The target is a DUF448 domain-containing protein from Eubacteriales, and the binder is a nanobody. Residues in each are numbered sequentially along the chain shown.

Target sequence: MHIPKRMCIACRQMKQKSELIRIVKSGGNAVLDVSQKLSGRGAYICKSTECIDAAKKRRVLSKHFKTAVSDEIYDAAREMI

Starting nanobody: QVQLVESGGGLVQAGGSLRLSCVVSGSISGRTIAGWYRQAPGKQRELVAAIISDRTFPYVDSVKGRFTISKDNAKKTVYLQMNSLKPEDTADYFCNLQIIGPRGREVWGQGTQVTVSS

Modelled complex:
């Protein structure tokens, strides 16, 4: 059966949600969403060091959310792998 | 089971202060993100402040400089110090814990009401 897919903001490939880390914009700031249940506008990054490091270097979350995103968000995401 | 119990809410006049507490019970394995969220009637729940391990995340602009998140690891408690309270801070305040890992988990408290009168 079809399983929902989302695009990784770093590599731009469609992945199952279980292969992705969700970050949400909440209250004008970004936060990691480990359960993928938090309300708000989401962005997704593959559970891979390549995609997380590329996203961090290129500041893709800051561009997507139009707000500053702490490096701690990317570092916490690496622990989800 | 991991449980979160909030306390410290109440009625306070504008300009006043409150300190919210969130006591964490149960066994936790791995790094956590602790956060305080709030939800006013008819509005979406929004993040106020968060700590990942020992580092704080940026606060929402409207509470910047007024609210401070902290924790006491010995007491397994997360705090939200709320200063210079305004009527627009009136909301239910919820403690949230995210347990980081390949099978990340999330726990919410029951909430504590903060009402700021003018």

Every structure and every outcome described here is a model's prediction; nothing has been measured at the bench.

## Round 1: P58I

The replacement falls in CDR2 of the binder. In the starting design, Pro58 makes a hydrogen bond through its backbone to the target's Asn29, which lies in a strand. P58I puts a longer, branched aliphatic side chain in place of the compact proline ring.

The variant is expected to be a stronger binder than the starting design, and it becomes the best design so far. The backbone hydrogen bond from position 58 is gone, but the Ile58 side chain now rests against Asn29. Elsewhere, binder Arg31 gains a hydrogen bond to the backbone of target Glu72 and contact with Ala76, while binder Ile52 reaches Ile73. A likely reason is that isoleucine offers more side-chain surface to the target than proline does, enough to outweigh the lost hydrogen bond.

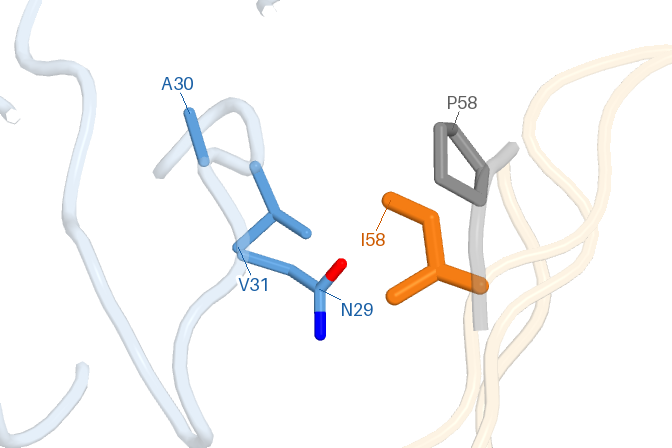
P58I in close-up, with the old side chain in gray, the new one in orange and target residues Asn29, Ala30 and Val31 in blue. Dashes in these pictures mark polar contacts in a single prediction; some don't hold up in repeat predictions, and the text doesn't count them.

## Round 2: Y59I and I100V

Two replacements are made together. Binder Tyr59, next to the new Ile58 in CDR2, forms a backbone hydrogen bond to target Asn29. Binder Ile100, in CDR3, lies against Glu79 on a target helix. Y59I swaps an aromatic residue for an aliphatic one, and I100V trims a hydrophobic side chain by one carbon.

Predicted affinity is higher, and both replacements are carried forward in the new best design so far. Ile59 only grazes Asn29 and no longer makes the backbone hydrogen bond. Val100 keeps its contact with Glu79 and adds one with Leu32, and Arg31 regains side-chain contact with Glu79. The added contact between Val100 and Leu32, both hydrophobic, may contribute to the gain, but the round does not separate the two replacements.

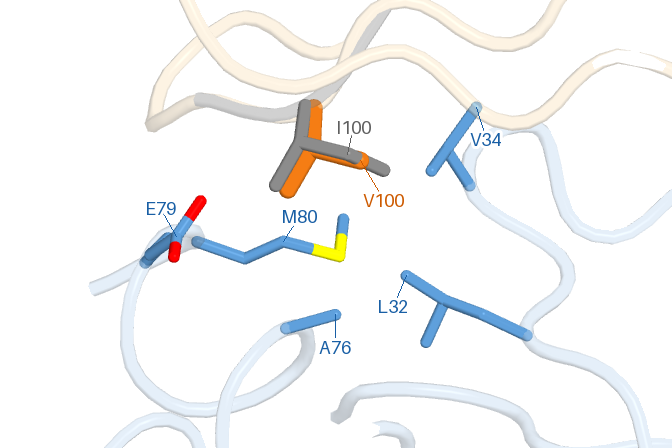
The I100V replacement, drawn with target residues Leu32, Val34, Ala76, Glu79 and Met80.

## Round 3: R105G

Binder Arg105 sits late in CDR3, where it makes only slight contact with Val34 in a target loop. R105G removes the entire side chain, along with its positive charge.

The replacement is predicted to be harmful, and the best design so far is kept. Gly105 still touches Val34 only lightly. Val100 picks up contacts with Ala76 and Met80, but Arg31 loses its packing against Glu79. The direct contacts at position 105 do not explain the drop. One possible reason is that glycine makes the CDR3 loop more flexible, so that it is held less well in its binding shape.

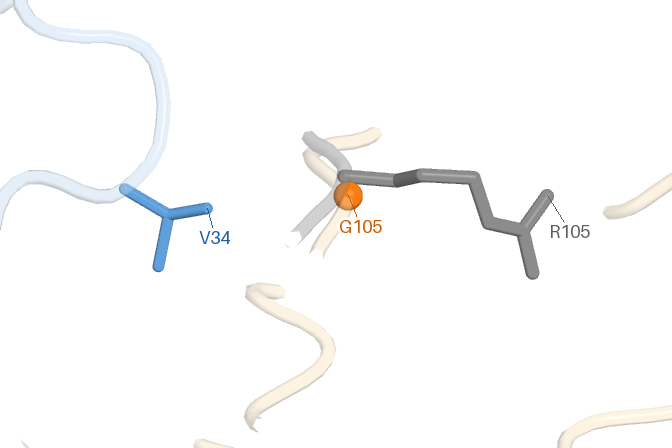
R105G in close-up, beside target residue Val34.

## Round 4: D54A, V100I and R105Y

Binder Asp54, in CDR2, has no lasting contact with the target. Val100 touches Leu32 and Glu79, and Arg105 brushes Val34. D54A removes a negative charge, V100I restores the larger aliphatic side chain, and R105Y exchanges a charged side chain for an aromatic one.

Taken together, the three are predicted to be harmless: affinity is about level with that of the best design so far, which stays in place. Ala54 is still clear of the target, and Tyr105 touches Val34 no more firmly than arginine did. Ile100 gives up Leu32 but gains Ala76 while holding on to Glu79. This exchange of one hydrophobic neighbor for another may be why little changes.

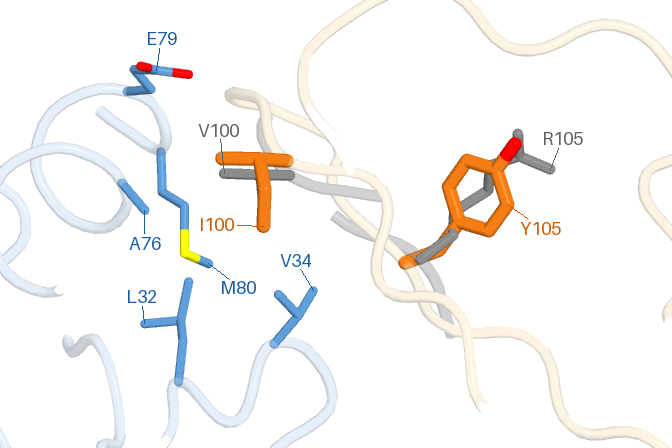
V100I and R105Y, shown with target residues Leu32, Val34, Ala76, Glu79 and Met80.

## Round 5: R31W, S53R and Q98S

All three positions touch the target directly. Binder Arg31, in CDR1, forms a salt bridge with Glu79 and lies against Ala76. Ser53, in CDR2, hydrogen-bonds to Glu72. Gln98, in CDR3, uses its side chain to hydrogen-bond to the backbone of Leu32 and Val34. The replacements are R31W, S53R and Q98S.

The variant is expected to be a much weaker binder, and the best design so far is retained. The model cannot settle on how this variant would sit on the target, so no new contacts can be described. Tryptophan carries no charge with which to answer Glu79, which probably contributes, but the share of each replacement is unknown.

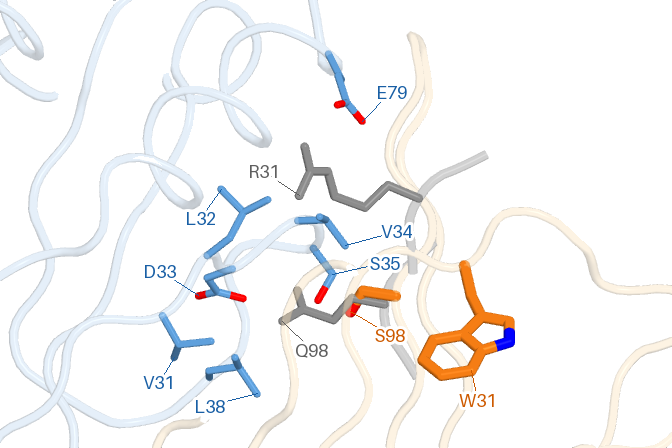
Q98S and R31W, with the variant laid onto the earlier design's pose near target residues Val31, Leu32, Asp33, Val34, Ser35, Leu38 and Glu79.

## Round 6: I59Q and G101I

Binder Ile59 touches target Asn29 lightly. Gly101, near the tip of CDR3, makes similarly slight contact with Glu79 and Met80. I59Q introduces a polar side chain, and G101I puts a branched hydrophobic one where there was none.

Predicted affinity is far lower, so neither replacement is adopted. Yet the listed contacts hardly move: Gln59 still skims Asn29, and Ile101 still touches Met80, though no longer Glu79. These small differences do not account for so large a loss, and the round cannot say which replacement causes it.

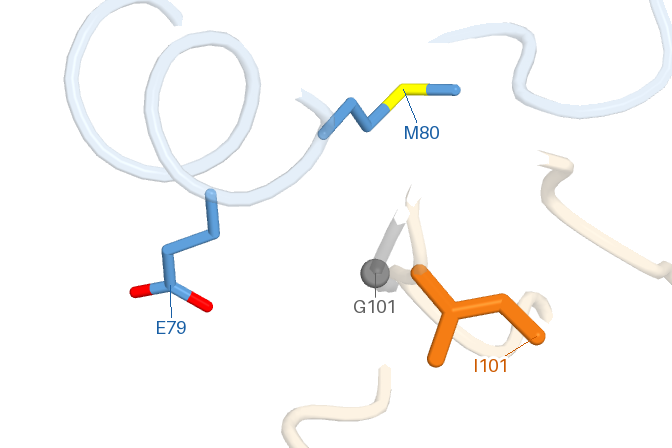
G101I in close-up, with target residues Glu79 and Met80.

## Round 7: E106D

Binder Glu106, at the end of CDR3, hydrogen-bonds to target Ser35 and lies against it. It also sits close to Asp33, which has the same negative charge. E106D keeps the acid but shortens its side chain.

The outcome is essentially unchanged affinity by prediction, and the best design so far stands. Asp106 preserves the hydrogen bond to Ser35, while both the packing against that residue and the close approach to Asp33 disappear. Losing a favorable contact and an unfavorable one together may explain the balance.

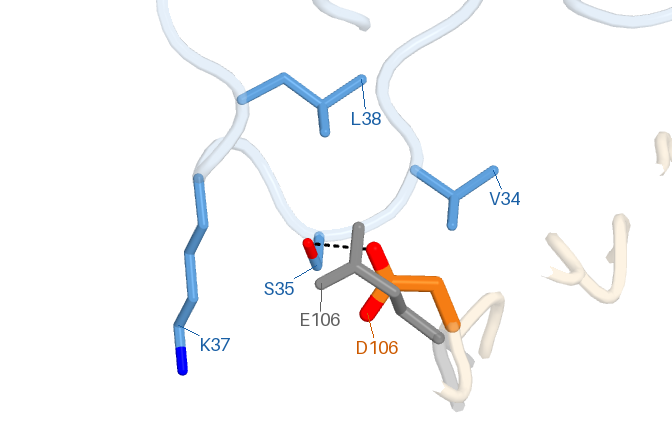
E106D, drawn with target residues Val34, Ser35, Lys37 and Leu38.

## Round 8: A34S and E106D

E106D appears again, now joined by A34S. Binder Ala34, in CDR1, has no lasting contact with the target, and A34S adds a small hydroxyl group there. Glu106 starts from the same place as before, bonded to Ser35 and near Asp33.

The pair is predicted to be harmless, with no real change in affinity, and is not carried forward. Ser34 remains out of contact, and Asp106 again keeps its hydrogen bond to Ser35. Val100 gains contact with Ala76. A position that does not meet the target would be expected to tolerate so small a polar change.

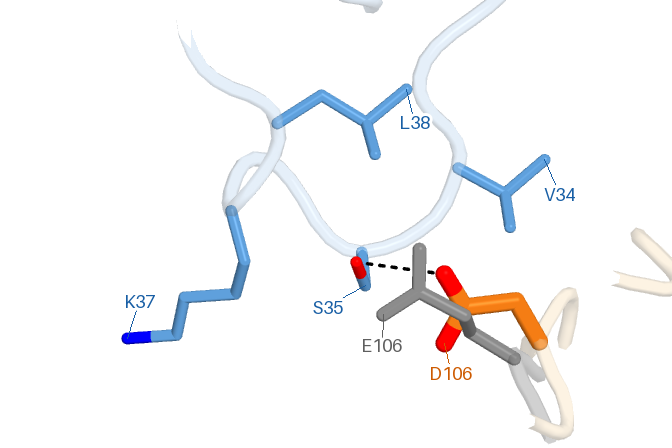
E106D as it appears alongside A34S, with target residues Val34, Ser35, Lys37 and Leu38.

## Round 9: Q98R and G101Y

Binder Gln98 hydrogen-bonds through its side chain to the backbone of Leu32 and Val34, and also packs against Val34. Gly101 has slight contact with Glu79 and Met80. Q98R brings in a longer, positively charged side chain, and G101Y a large aromatic one.

This variant is expected to be a far weaker binder, leaving the best design so far as it was. Its placement on the target is too uncertain for contacts to be read. Both new side chains are much bulkier than the old ones, so crowding within CDR3 is a plausible reason, though the two effects cannot be separated.

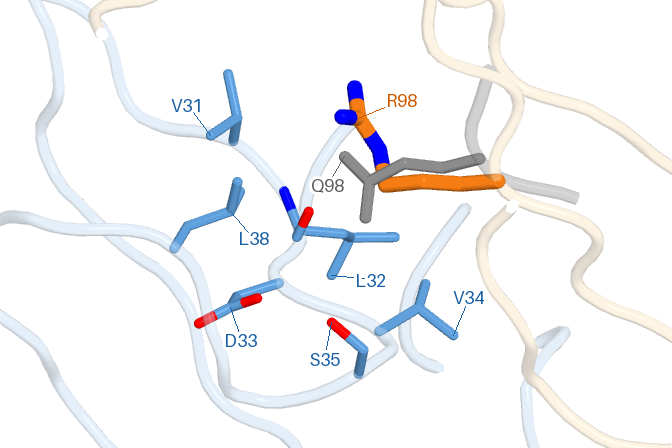
Q98R, with the variant's side chain shown near target residues Val31, Leu32, Asp33, Val34, Ser35 and Leu38.

## Round 10: T56S, I59L and G101D

Binder Thr56, in CDR2, hydrogen-bonds to target Glu72. Ile59 and Gly101 make only light contact, with Asn29 and with Glu79 and Met80 respectively. T56S keeps the hydroxyl but drops a methyl, I59L rearranges an aliphatic side chain, and G101D adds a negative charge.

Predicted affinity is about the same, and the best design so far does not change. Ser56 moves its hydrogen bond to Ser70 while resting against Glu72. Leu59 and Asp101 touch what their predecessors touched, and Val100 trades Glu79 for Ala76. Serine's retained hydroxyl probably helps position 56 keep a polar link to the target.

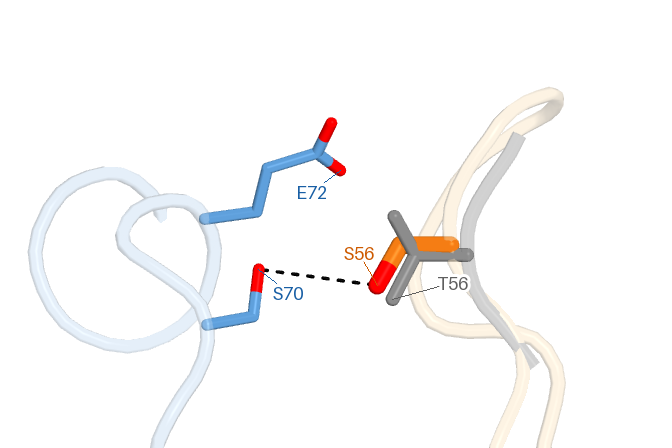
T56S in close-up, with target residues Ser70 and Glu72.

## Round 11: R31S and V100T

Binder Arg31 holds Glu79 in a salt bridge and lies against Ala76. Val100 makes contact with Leu32 and Glu79. R31S replaces a long, charged side chain with a short, neutral one, and V100T swaps a methyl for a hydroxyl at nearly the same size.

The combination is predicted to be strongly harmful and is set aside. Ser31 and Thr100 each hydrogen-bond to Glu79, and Thr100 also lies against Met80, but the salt bridge and the contact with Leu32 are gone. Losing the positive charge opposite Glu79 is the likeliest reason, although the threonine may share in the loss.

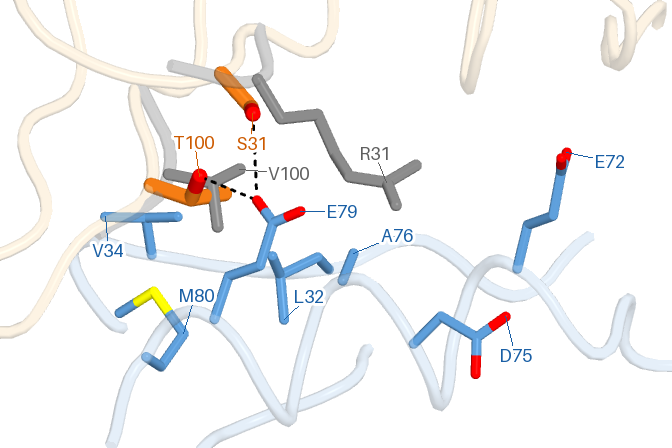
V100T and R31S, drawn with target residues Leu32, Val34, Glu72, Asp75, Ala76, Glu79 and Met80.

## Round 12: T56I, G104A and R105L

Binder Thr56 again starts with its hydrogen bond to Glu72. Gly104 and Arg105, neighbors in CDR3, each touch Val34 slightly. T56I replaces a hydroxyl-bearing side chain with a purely hydrophobic one, G104A adds a methyl, and R105L removes a positive charge.

The variant is expected to bind much more weakly, so the best design so far is kept. Ile56 rests against Glu72 without a hydrogen bond, Ala104 still only grazes Val34, and Leu105 loses touch with the target. Binder Pro102 also gives up its contact with Ile81. An isoleucine cannot satisfy the polar Glu72 as threonine does, which may be part of the cause.

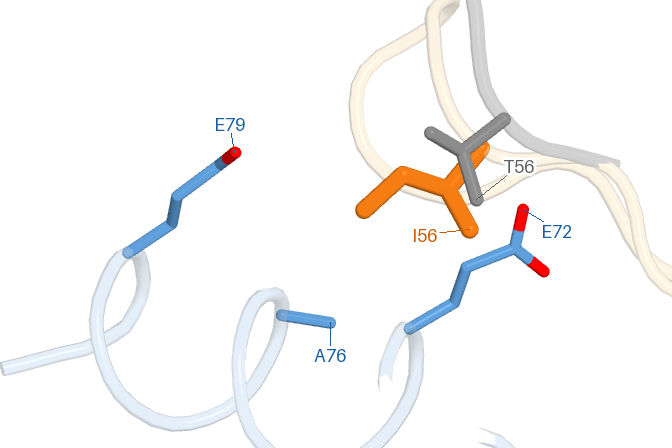
T56I, with the old binder laid onto the new pose beside target residues Glu72, Ala76 and Glu79.

## Round 13: R31H, Q98Y and G101L

The replacements return to three CDR positions. Binder Arg31 has its salt bridge with Glu79, Gln98 its hydrogen bonds to the backbone of Leu32 and Val34, and Gly101 its slight contact with Glu79 and Met80. They become histidine, tyrosine and leucine: R31H, Q98Y and G101L.

Predicted affinity falls a long way, and none of the three is retained. The model gives no dependable arrangement of the complex, so the new contacts remain unknown. Histidine is mostly uncharged at neutral pH and would be a weaker partner for Glu79, one likely factor among several.

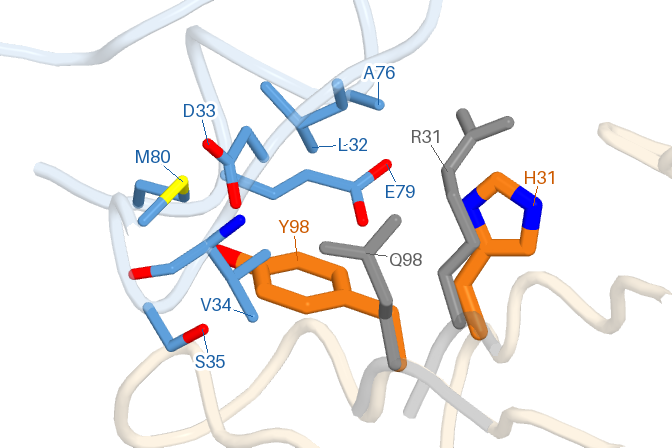
Q98Y and R31H, with the variant laid onto the earlier pose near target residues Leu32, Asp33, Val34, Ser35, Ala76, Glu79 and Met80.

## Round 14: G101A and P102G

These neighbors lie near the tip of CDR3. Binder Gly101 lightly touches Glu79 and Met80, and Pro102 packs against Ile81 near the end of the target chain. G101A adds one methyl, while P102G removes the proline ring.

The pair is predicted to be harmful, and the best design so far remains. Ala101 keeps only slight contact with Glu79. Gly102 grazes Glu79 and Met80 but no longer reaches Ile81. Losing the ring's hydrophobic contact with Ile81 is a reasonable explanation, though the alanine has not been ruled out.

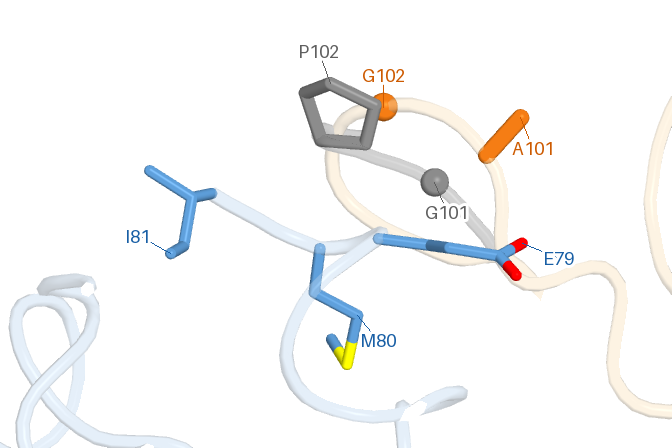
P102G and G101A, with target residues Glu79, Met80 and Ile81.

## Round 15: I52A, T56D and G104E

Binder Ile52, in CDR2, lies against Ile73 on a target helix. Thr56 hydrogen-bonds to Glu72, and Gly104 skims Val34. I52A cuts back a hydrophobic side chain, T56D introduces a negative charge, and G104E adds a long acidic side chain.

The variant is expected to be a weaker binder and is not adopted. The whole binder shifts on the target. Ala52 has only slight contact with Val31, Asp56 bonds to Ser70 and touches Ile73, and Glu104 packs against Val34 and Ser35. Arg31 now pairs with Glu72, while Ser53 loses its hydrogen bond there. The smaller alanine leaves Ile73 without its former hydrophobic partner, a likely contributor.

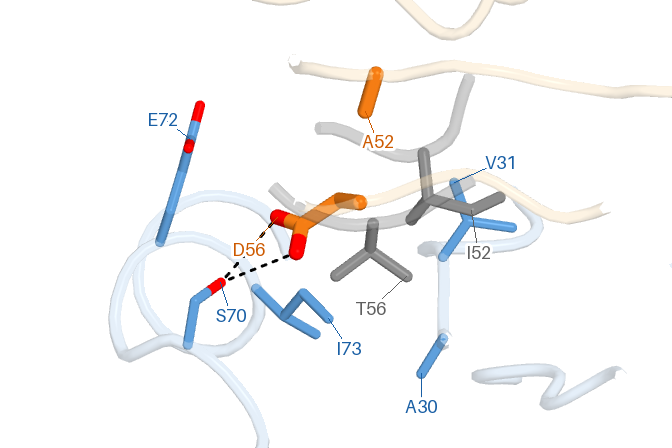
T56D and I52A, with the old binder laid onto the new pose near target residues Ala30, Val31, Ser70, Glu72 and Ile73.

## Round 16: I52V, Q98T and G104N

Binder Ile52 touches Ile73, Gln98 hydrogen-bonds to the backbone of Leu32 and Val34, and Gly104 makes light contact with Val34. I52V shortens an aliphatic side chain, Q98T replaces an amide with a shorter hydroxyl-bearing side chain, and G104N introduces an amide.

Together they are predicted to be severely harmful, and the best design so far is unchanged. No trustworthy placement emerges, so the replacements' contacts cannot be described. Threonine is shorter than glutamine and may not reach the same backbone partners, but this remains a guess while three changes are combined.

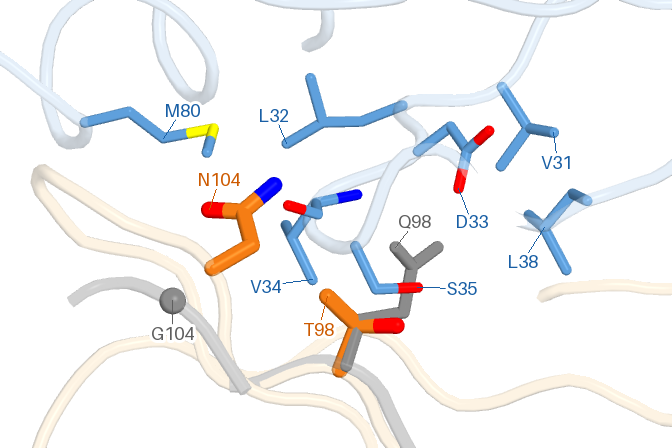
Q98T and G104N, laid onto the earlier design's pose near target residues Val31, Leu32, Asp33, Val34, Ser35, Leu38 and Met80.

## Round 17: S53Y and G104L

Binder Ser53 hydrogen-bonds to Glu72 from CDR2, while Gly104 in CDR3 barely meets Val34. S53Y puts a large aromatic ring in place of a small polar side chain, and G104L adds a sizable hydrophobic one.

Much weaker binding is expected, and neither replacement is carried forward. The model again leaves the binder's position unresolved. Tyrosine and leucine both need far more room than serine and glycine, so steric crowding is a fair inference, without showing which position suffers more.

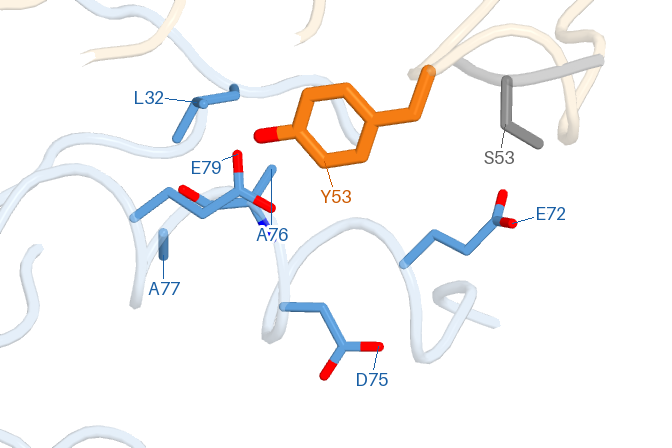
S53Y, with the variant laid onto the earlier pose near target residues Leu32, Glu72, Asp75, Ala76, Ala77 and Glu79.

## Round 18: V100I, G104A and E106D

All three replacements are in CDR3. Binder Val100 touches Leu32 and Glu79, Gly104 lightly meets Val34, and Glu106 hydrogen-bonds to Ser35 near the like-charged Asp33. V100I lengthens an aliphatic side chain, G104A adds a methyl, and E106D shortens an acid.

This combination is predicted to be helpful and becomes the new best design so far. Ile100 lies against Ala76 and Glu79, Ala104 packs on Val34 and Met80, and Asp106 contacts Val34 without the former bond to Ser35. Gln98 gains contact with Leu32 but keeps only its hydrogen bond to that residue's backbone. Ile33 and Pro102 lose their contacts with Leu32 and Ile81. The small hydrophobic surface added by Ala104 may help, though the gain belongs to the three together.

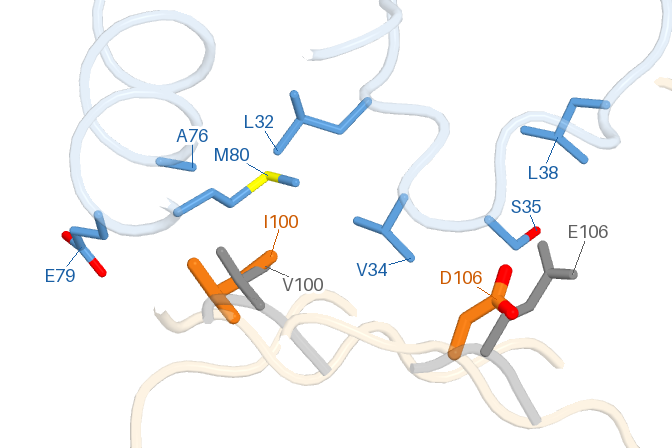
V100I and E106D, drawn with target residues Leu32, Val34, Ser35, Leu38, Ala76, Glu79 and Met80.

## The final design

The design from round 18 is the overall best and is expected to be a much stronger binder than the starting one. It differs from the start by P58I, Y59I, G104A and E106D; position 100 is isoleucine again.

Final nanobody: QVQLVESGGGLVQAGGSLRLSCVVSGSISGRTIAGWYRQAPGKQRELVAAIISDRTFIIVDSVKGRFTISKDNAKKTVYLQMNSLKPEDTADYFCNLQIIGPRARDVWGQGTQVTVSS

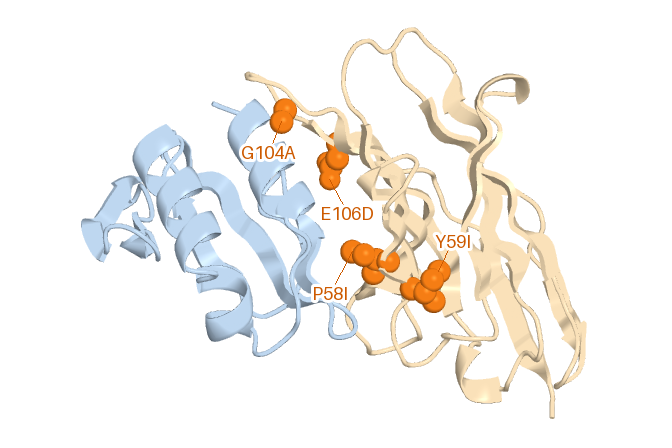
The whole final complex, with the target in pale blue, the binder in pale orange and the side chains that differ from the start as orange spheres.

## What this target wants from a binder

The predictions favor a positive charge at binder position 31, facing Glu79 on the target helix. Tryptophan, serine and histidine there all appear in much weaker variants, though always with other changes. Nearby, small hydroxyl-bearing residues suit positions 53 and 56, close to Glu72. Serine is tolerated at 56, while isoleucine and aspartate come with losses; at 53, arginine and tyrosine do too.

Gln98 looks worth keeping for its link to the backbone of the target's Leu32 strand. Every replacement tried there accompanies a large predicted loss, but none was tested alone. Aliphatic side chains fit positions 52, 58 and 100, with isoleucine favored at 52 and either valine or isoleucine workable at 100. Only P58I is shown to help by itself.

In CDR3, large side chains at 101 and 104 are best avoided. Aspartate is tolerated at 101, and alanine at 104 belongs to the best combination, despite also appearing in a poor one. Keeping Pro102 is prudent, and glycine at 105 is predicted to be harmful on its own. At 106, aspartate can replace glutamate without a predicted penalty.